Nanobody swaps against a SWIM-type domain protein

The surface this nanobody covers is a patch of beta strands and adjoining loops, where valine and isoleucine side chains lie among polar and charged ones. It belongs to the target, a SWIM-type domain-containing protein from Chloroflexota. All structures and binding changes here come from computer prediction, with nothing measured at the bench.

Target sequence: MKPTNIKQLQAQSRRMQAHRVDRHTLVVQSTSNPQANHIVTVEFDKEDIVQARCTCQWALNRGVACTHVMAALEYLASKKNRTLSFWPTREDAQRQKQRVFYLAGQGKDEDQDNGVWITSRTG

Starting binder, a 120-residue nanobody: QLQLVESGGGLVQAGGSMRLSCAASGTISNMLVGWHRQAPGKQRELVARIVRGLIHYDDSVKGRFTISRDNTKNTVYLQMNSLKVEDTAVYYCAALDIGKYIDYDESYYWGQGTQVTVSS

Structure prediction before any mutation:
């Protein structure tokens, strides 16, 4: 299930720090309370699809695009000098005329858009 | 200072099994814990890790190796089955305390390593 307030979650993700601890694993912590941390795993597909998992309660209940996943992806993008934005629909993302990725939901229901769309730009 | 001591390595024939143990000097229940290995002339690589119920295996060991931990003994295990000659390496236990500030460039705690040699 996707979040109902992607814009606010993205703003909250900017208050977090992410650190890569291996090729697929990041630790995400709040800058104001680093003991409130979570583990994010990320895998990229060759079809511009991103698979991500998180230890937070939202993600454990099959939620997609928690603030921790957003922070982890933003960290990885920053290492390539890229900035991400998150969108609820493909149409909104495509309207930006930027490189587009799909952050997939965990279900096998490909008839529904249960994921979140990502645009990536230089800078 | 957390200390990690590996044991259980040795010589084994291909197709055999071996269990590595990593004893920690303190509580590791909330830590990211894993096994790495370094073959002669190669860089150290991640084999398996476990953190808060998320387990990852390197593709070369999936289905053959199993990582587990016993929090009452502060011990992490690597069960290695169907061993191959290419599994020959020094195996290192590693731990990272994720319950503290992960300040960036903080090193993992590392054990001294245990040799695993798989003969054909």
């Amino acid at each position: 299930m996707k979040p109902t307030n992607i814009k606010q979650l993205q703003a909250q993700s900017r208050r977090m720090q992410a650190h890569r601890v291996d090729r697929h694993t990041l630790v995400v912590q709040s800058t104001s309370n680093p003991q409130a941390n979570h583990i994010v795993t990320v895998e990229f597909d060759k079809e511009d699809i991103v698979q991500a998992r998180c230890t937070c309660q939202w993600a454990l209940n099959r939620g997609v695009a928690c603030t921790h996943v957003m922070a982890a992806l933003e960290y990885l993008a920053s290492k390539k000098n890229r900035t991400l934005s998150f969108w609820p629909t493909r149409e909104d993302a495509q309207r930006q005329k930027q490189r587009v990725f799909y952050l997939a939901g965990q279900g096998k229901d490909e008839d529904q858009d249960n994921g979140v769309w990502i645009t990536s730009r230089t800078g | 200072q957390l200390q990690l001591v590996e044991s259980g390595g040795g010589l084994v024939q291909a197709g055999g099994s071996m269990r590595l143990s990593c004893a920690a000097s303190g509580t590791i229940s909330n830590m990211l814990v894993g096994w790495h290995r370094q073959a002669p002339g190669k860089q150290r690589e991640l084999v398996a890790r476990i953190v808060r119920g998320l387990i990852h295996y390197d593709d070369s060991v999936k289905g053959r190796f199993t990582i587990s931990r016993d929090n009452t003994k502060n011990t992490v295990y690597l069960q290695m089955n169907s061993l191959k000659v290419e599994d020959t390496a020094v195996y290192y236990c590693a731990a990272l305390d994720i319950g503290k500030y992960i300040d960036y460039d903080e090193s993992y705690y590392w054990g001294q390593g245990t040799q695993v040699t798989v003969s054909s």

Numbering runs sequentially along each chain, without an antibody scheme, and CDR1, CDR2 and CDR3 are the binder's variable loops. Every swap is in the binder. Each design is built on and compared with the best one so far, called the template.

Binder Y101, in CDR3, only grazes target Q29. Could Y101V cost the binder some of its grip? Prediction: No, the grip stays about as before, and the template is kept. The valine rests against target V27, while binder R49 loses its salt bridge to target D22 and binder L54 leaves target I39. The gain and losses may offset each other.

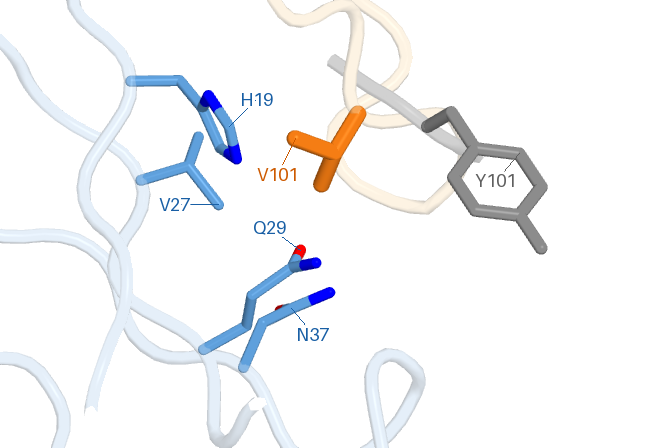
Y101V near target H19, V27, Q29 and N37, with the old binder laid onto the new pose, the old side chain gray, the new one orange and target residues blue. Throughout, dashed lines are the polar contacts of just the one model drawn; the text follows the consensus of the predictions, so the two can differ.

Binder R49, in CDR2, forms a salt bridge with target D22 and both hydrogen-bonds to and lies against target T25. Is R49Y a swap you would regret ordering? Prediction: Probably, as binding gets worse, so the template stands. The design has no reliable placement on the target. Tyrosine likely cannot match arginine's charge and flexible hydrogen bonding at this acidic spot.

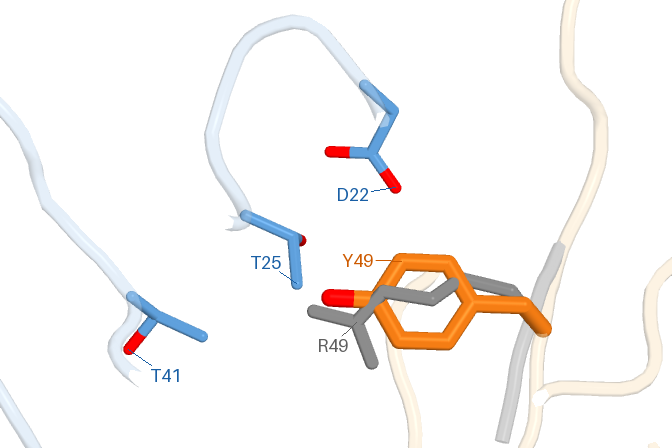
R49Y laid onto the earlier design's pose, beside target D22, T25 and T41.

Binder I98, in CDR3, sits against target V27 and I39. Would I98D bind any differently from the template? Prediction: Yes, more weakly, and the swap is dropped. No trustworthy pose emerges, but pressing a charged carboxylate against two hydrophobic side chains would plausibly strip it of water without supplying a partner.

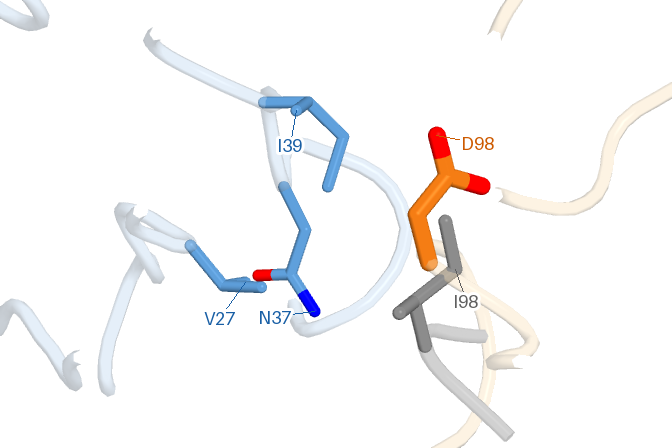
I98D with target V27, N37 and I39.

Binder L54, in CDR2, touches target I39, T41, R53 and T55, while binder E106, in CDR3, has no consistent partner. Does pairing L54M with E106Y undermine what the template does well? Prediction: No, it builds on it, and both swaps enter the template.

The methionine keeps the leucine's contacts except for target I39. The tyrosine lies against target H19 and V27 and hydrogen-bonds to target Q29, although binder I102 loses its backbone hydrogen bond to target H19. The tyrosine's added contacts offer a plausible explanation, but neither swap is tested alone.

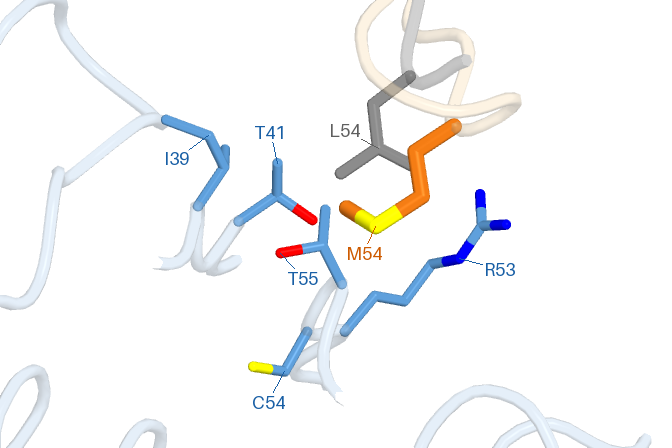
L54M with target I39, T41, R53, C54 and T55.

Binder G99, in CDR3, just brushes target N37. Does G99L help, hurt or make no difference? Prediction: It hurts binding, so glycine stays. The bound arrangement is uncertain. Leucine may be too bulky here, or the loop may need a backbone shape that glycine adopts more easily.

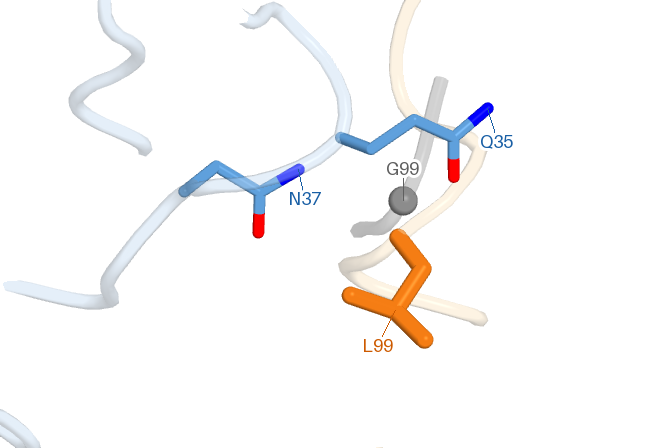
G99L beside target Q35 and N37.

Binder V51, in CDR2, leans on target I39, and binder D103, in CDR3, makes no lasting contact. Could V51F with D103N cost the binder some grip? Prediction: Yes, the grip loosens, and neither swap is kept. There is no dependable pose to inspect. A phenyl ring could crowd target I39, though the lost charge at binder position 103 may also matter.

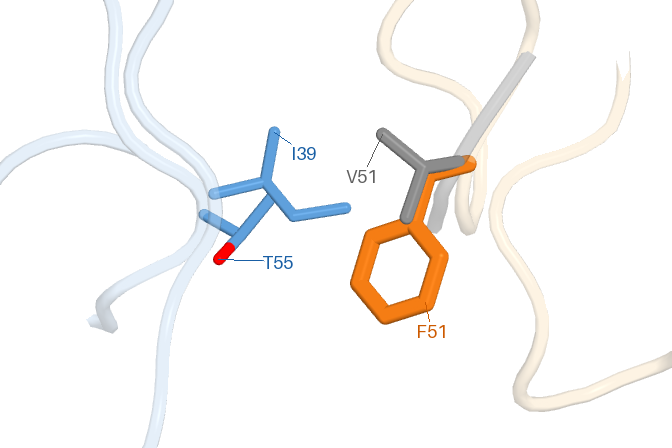
V51F with target I39 and T55.

In CDR2, binder R52 hydrogen-bonds to the backbone of target N37 and touches target T55, while binder M54 meets target T41, R53 and T55. Would you regret ordering R52Y with M54L? Prediction: Probably, since binding weakens, and the template holds. This design cannot be placed with confidence. Leucine 54 already fits in the starting binder, which casts suspicion on losing the arginine, but the two effects are not separated.

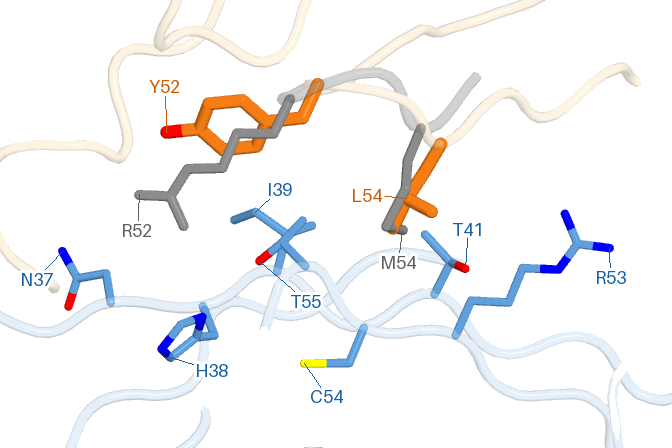
R52Y and M54L among target N37, I39, T41, R53 and T55.

In the current template, binder I98 touches target I39, and its backbone hydrogen-bonds to target N37. Would I98W change how the binder holds the target? Prediction: No, it binds essentially as before, so isoleucine remains.

Tryptophan keeps that hydrogen bond and spreads over target N37, H38, I39 and T55. Binder L32 gains contact with target I39 and binder V51 with target T55, while binder R52 trades the backbone of target N37 for that of T55 as its hydrogen-bond partner. The site seems to accommodate a large hydrophobic group without rewarding the extra contact.

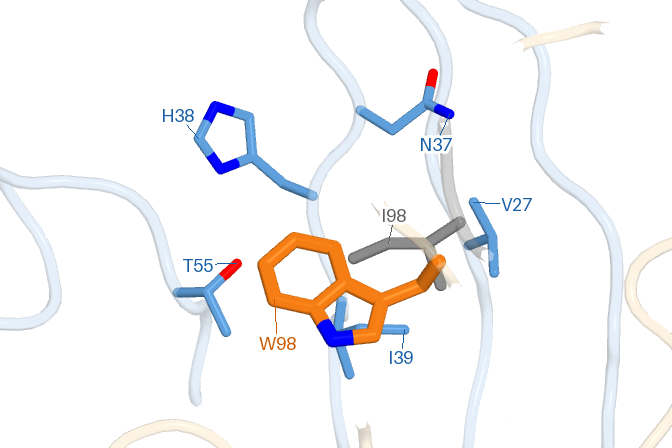
I98W with target V27, N37, H38, I39 and T55.

In CDR3, binder I102 rests on target Q29, and binder D103 has no regular partner. Does I102T with D103G undermine the template's binding? Prediction: No, it keeps pace, though neither swap is carried forward. The threonine holds no stable contact, the glycine skims target H19, and binder Y101 settles against that histidine. The two original side chains appear dispensable in this combination.

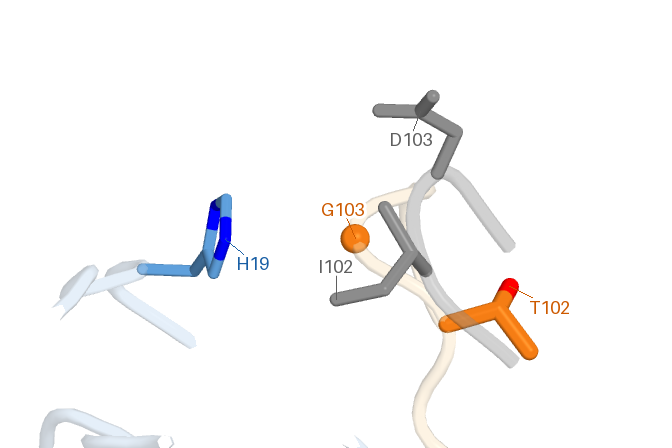
I102T and D103G near target H19, with the old binder laid onto the new pose.

Binder H56, in CDR2, lies against target H24 and hydrogen-bonds to target E43. Is H56Y helpful, harmful or neutral? Prediction: Neutral for binding, leaving the template as it is. Tyrosine makes only glancing contact with both residues, which suggests that the histidine's interactions contribute little.

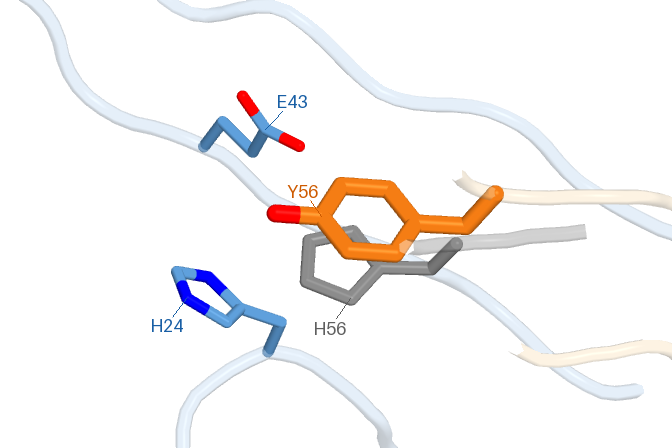
H56Y beside target H24 and E43.

In CDR3, the backbone of binder K100 hydrogen-bonds to target Q29, which binder I102 also touches. Could K100E with I102T weaken the grip? Prediction: Yes, the grip loosens, and the pair is set aside. No convincing complex results. Because I102T is tolerated alongside D103G, the charge reversal is the likelier cause, but it is not isolated, and a backbone contact does not explain why charge would matter.

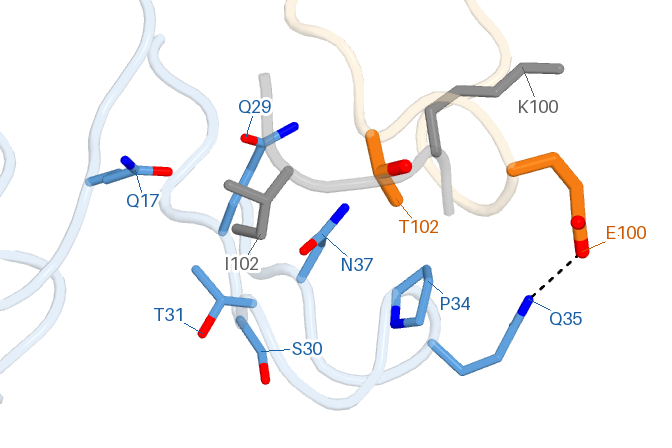
K100E and I102T near target Q29, P34, Q35 and N37.

Binder V51 still sits against target I39. Is V51L an order you would regret? Prediction: Probably, because binding declines, so valine is retained. The pose is unresolved. Since leucine is also hydrophobic, this points to a tight space suited to valine's size or branching, in line with the design containing V51F.

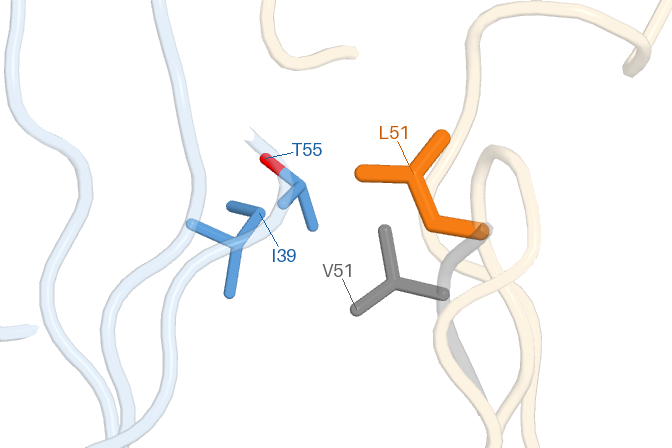
V51L with target I39 and T55.

Binder L32, in CDR1, scarcely reaches target T25. Would L32Y bind any differently from the template? Prediction: Yes, more strongly, and this design becomes the template.

The tyrosine lies against target V21 and D22 and hydrogen-bonds to that aspartate. Binder framework residue L46 now meets target D22 and binder I98 regains target V27, while binder R52 slips off target T55. A longer side chain with a ring and a polar tip probably suits this pairing of hydrophobic and acidic neighbours.

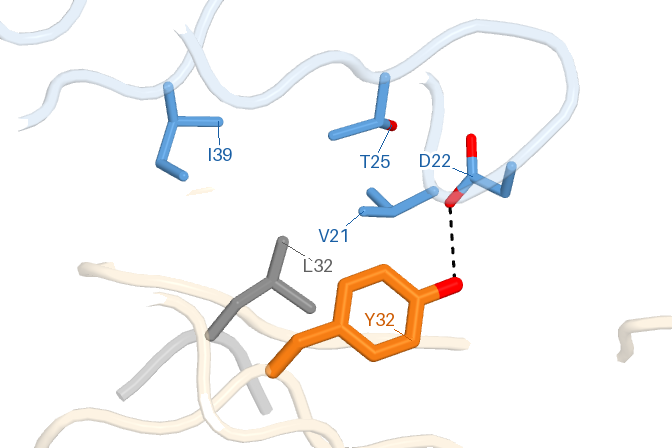
L32Y with target V21, D22, T25 and I39.

Binder V51 and R52 both touch target I39, and the arginine hydrogen-bonds to target N37, including its backbone. Does V51Y with R52W undermine what the template does well? Prediction: Yes, binding is far worse, and both swaps are discarded. No credible placement is found. Adjacent large rings may overfill the space while sacrificing the arginine's hydrogen bonds, though each swap's share is unknown.

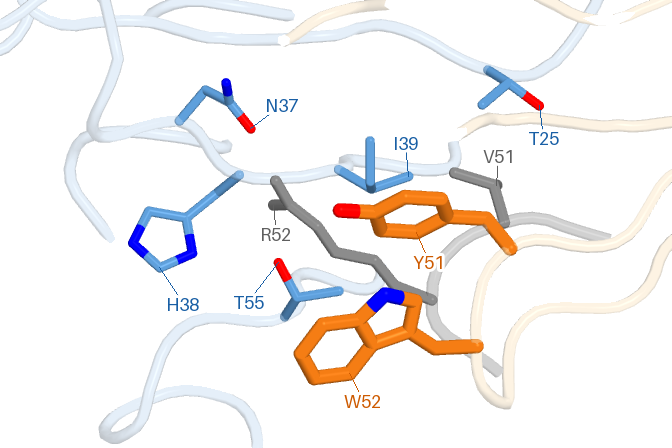
V51Y and R52W laid onto the earlier design's pose, near target T25, N37, H38, I39 and T55.

In this template, binder H56 touches only target H24. Does H56R help, hurt or leave binding alone? Prediction: It helps, and the swap joins the template. Arginine keeps that contact and adds a salt bridge to target E43, while the backbones of binder I98 and K100 gain hydrogen bonds to target Q29. Reach combined with positive charge likely supplies what histidine and tyrosine do not.

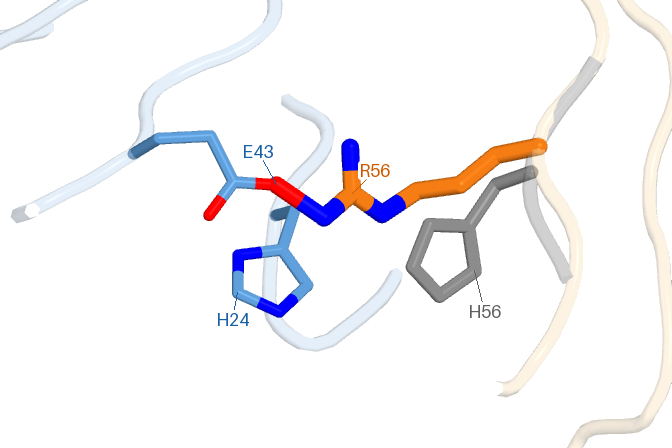
H56R beside target H24 and E43.

Binder I98 now rests on target V27 and I39, with its backbone hydrogen-bonded to target Q29 and N37. Could I98V cost some grip? Prediction: No, the grip is much the same, and the template is unchanged. Valine keeps all of this except the bond to target Q29, which the backbone of binder I102 picks up. A smaller hydrophobic side chain apparently suffices.

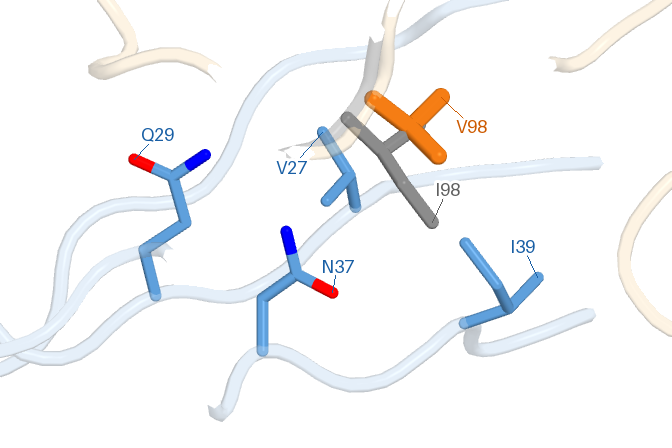
I98V with target V27, Q29, N37 and I39.

The best design overall carries L32Y, L54M, H56R and E106Y. It is predicted to bind far better than the starting nanobody, with moderate confidence in the modelled interface.

Final sequence: QLQLVESGGGLVQAGGSMRLSCAASGTISNMYVGWHRQAPGKQRELVARIVRGMIRYDDSVKGRFTISRDNTKNTVYLQMNSLKVEDTAVYYCAALDIGKYIDYDYSYYWGQGTQVTVSS

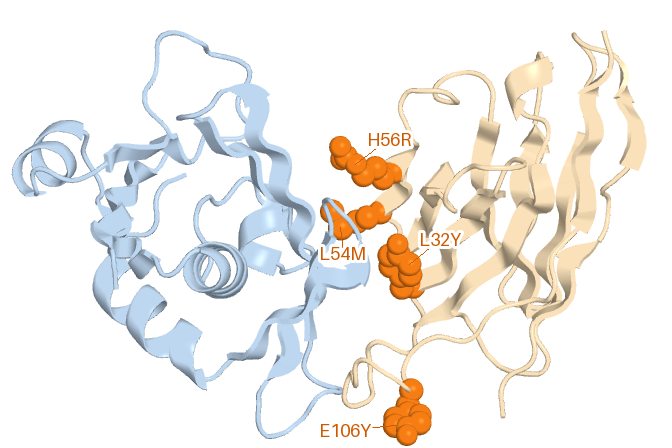
The whole final complex, with the target pale blue, the binder pale orange and the side chains that differ from the start as orange spheres.

Against this target, the predictions favor hydrophobic contact with target V21, V27 and I39, supplied by binder L96, I98 and V51. Binder position 98 accepts isoleucine, valine or tryptophan, whereas position 51 does best with compact valine. Around these contacts, they favor arginine at binder positions 49 and 56 for target D22 and E43, and tyrosine at binder position 32 for target V21 and D22. Binder R52 at target N37, binder M54 over target T41 and T55, and binder Y106 also belong to the favored design, although their support comes only from paired swaps, and Y106 is not among the final modelled contacts.

The predictions argue against aspartate at binder position 98, extra bulk at 51, leucine in place of G99 and tyrosine in place of R49. Less certainly, they also discourage aromatic rings at binder position 52 and glutamate at 100.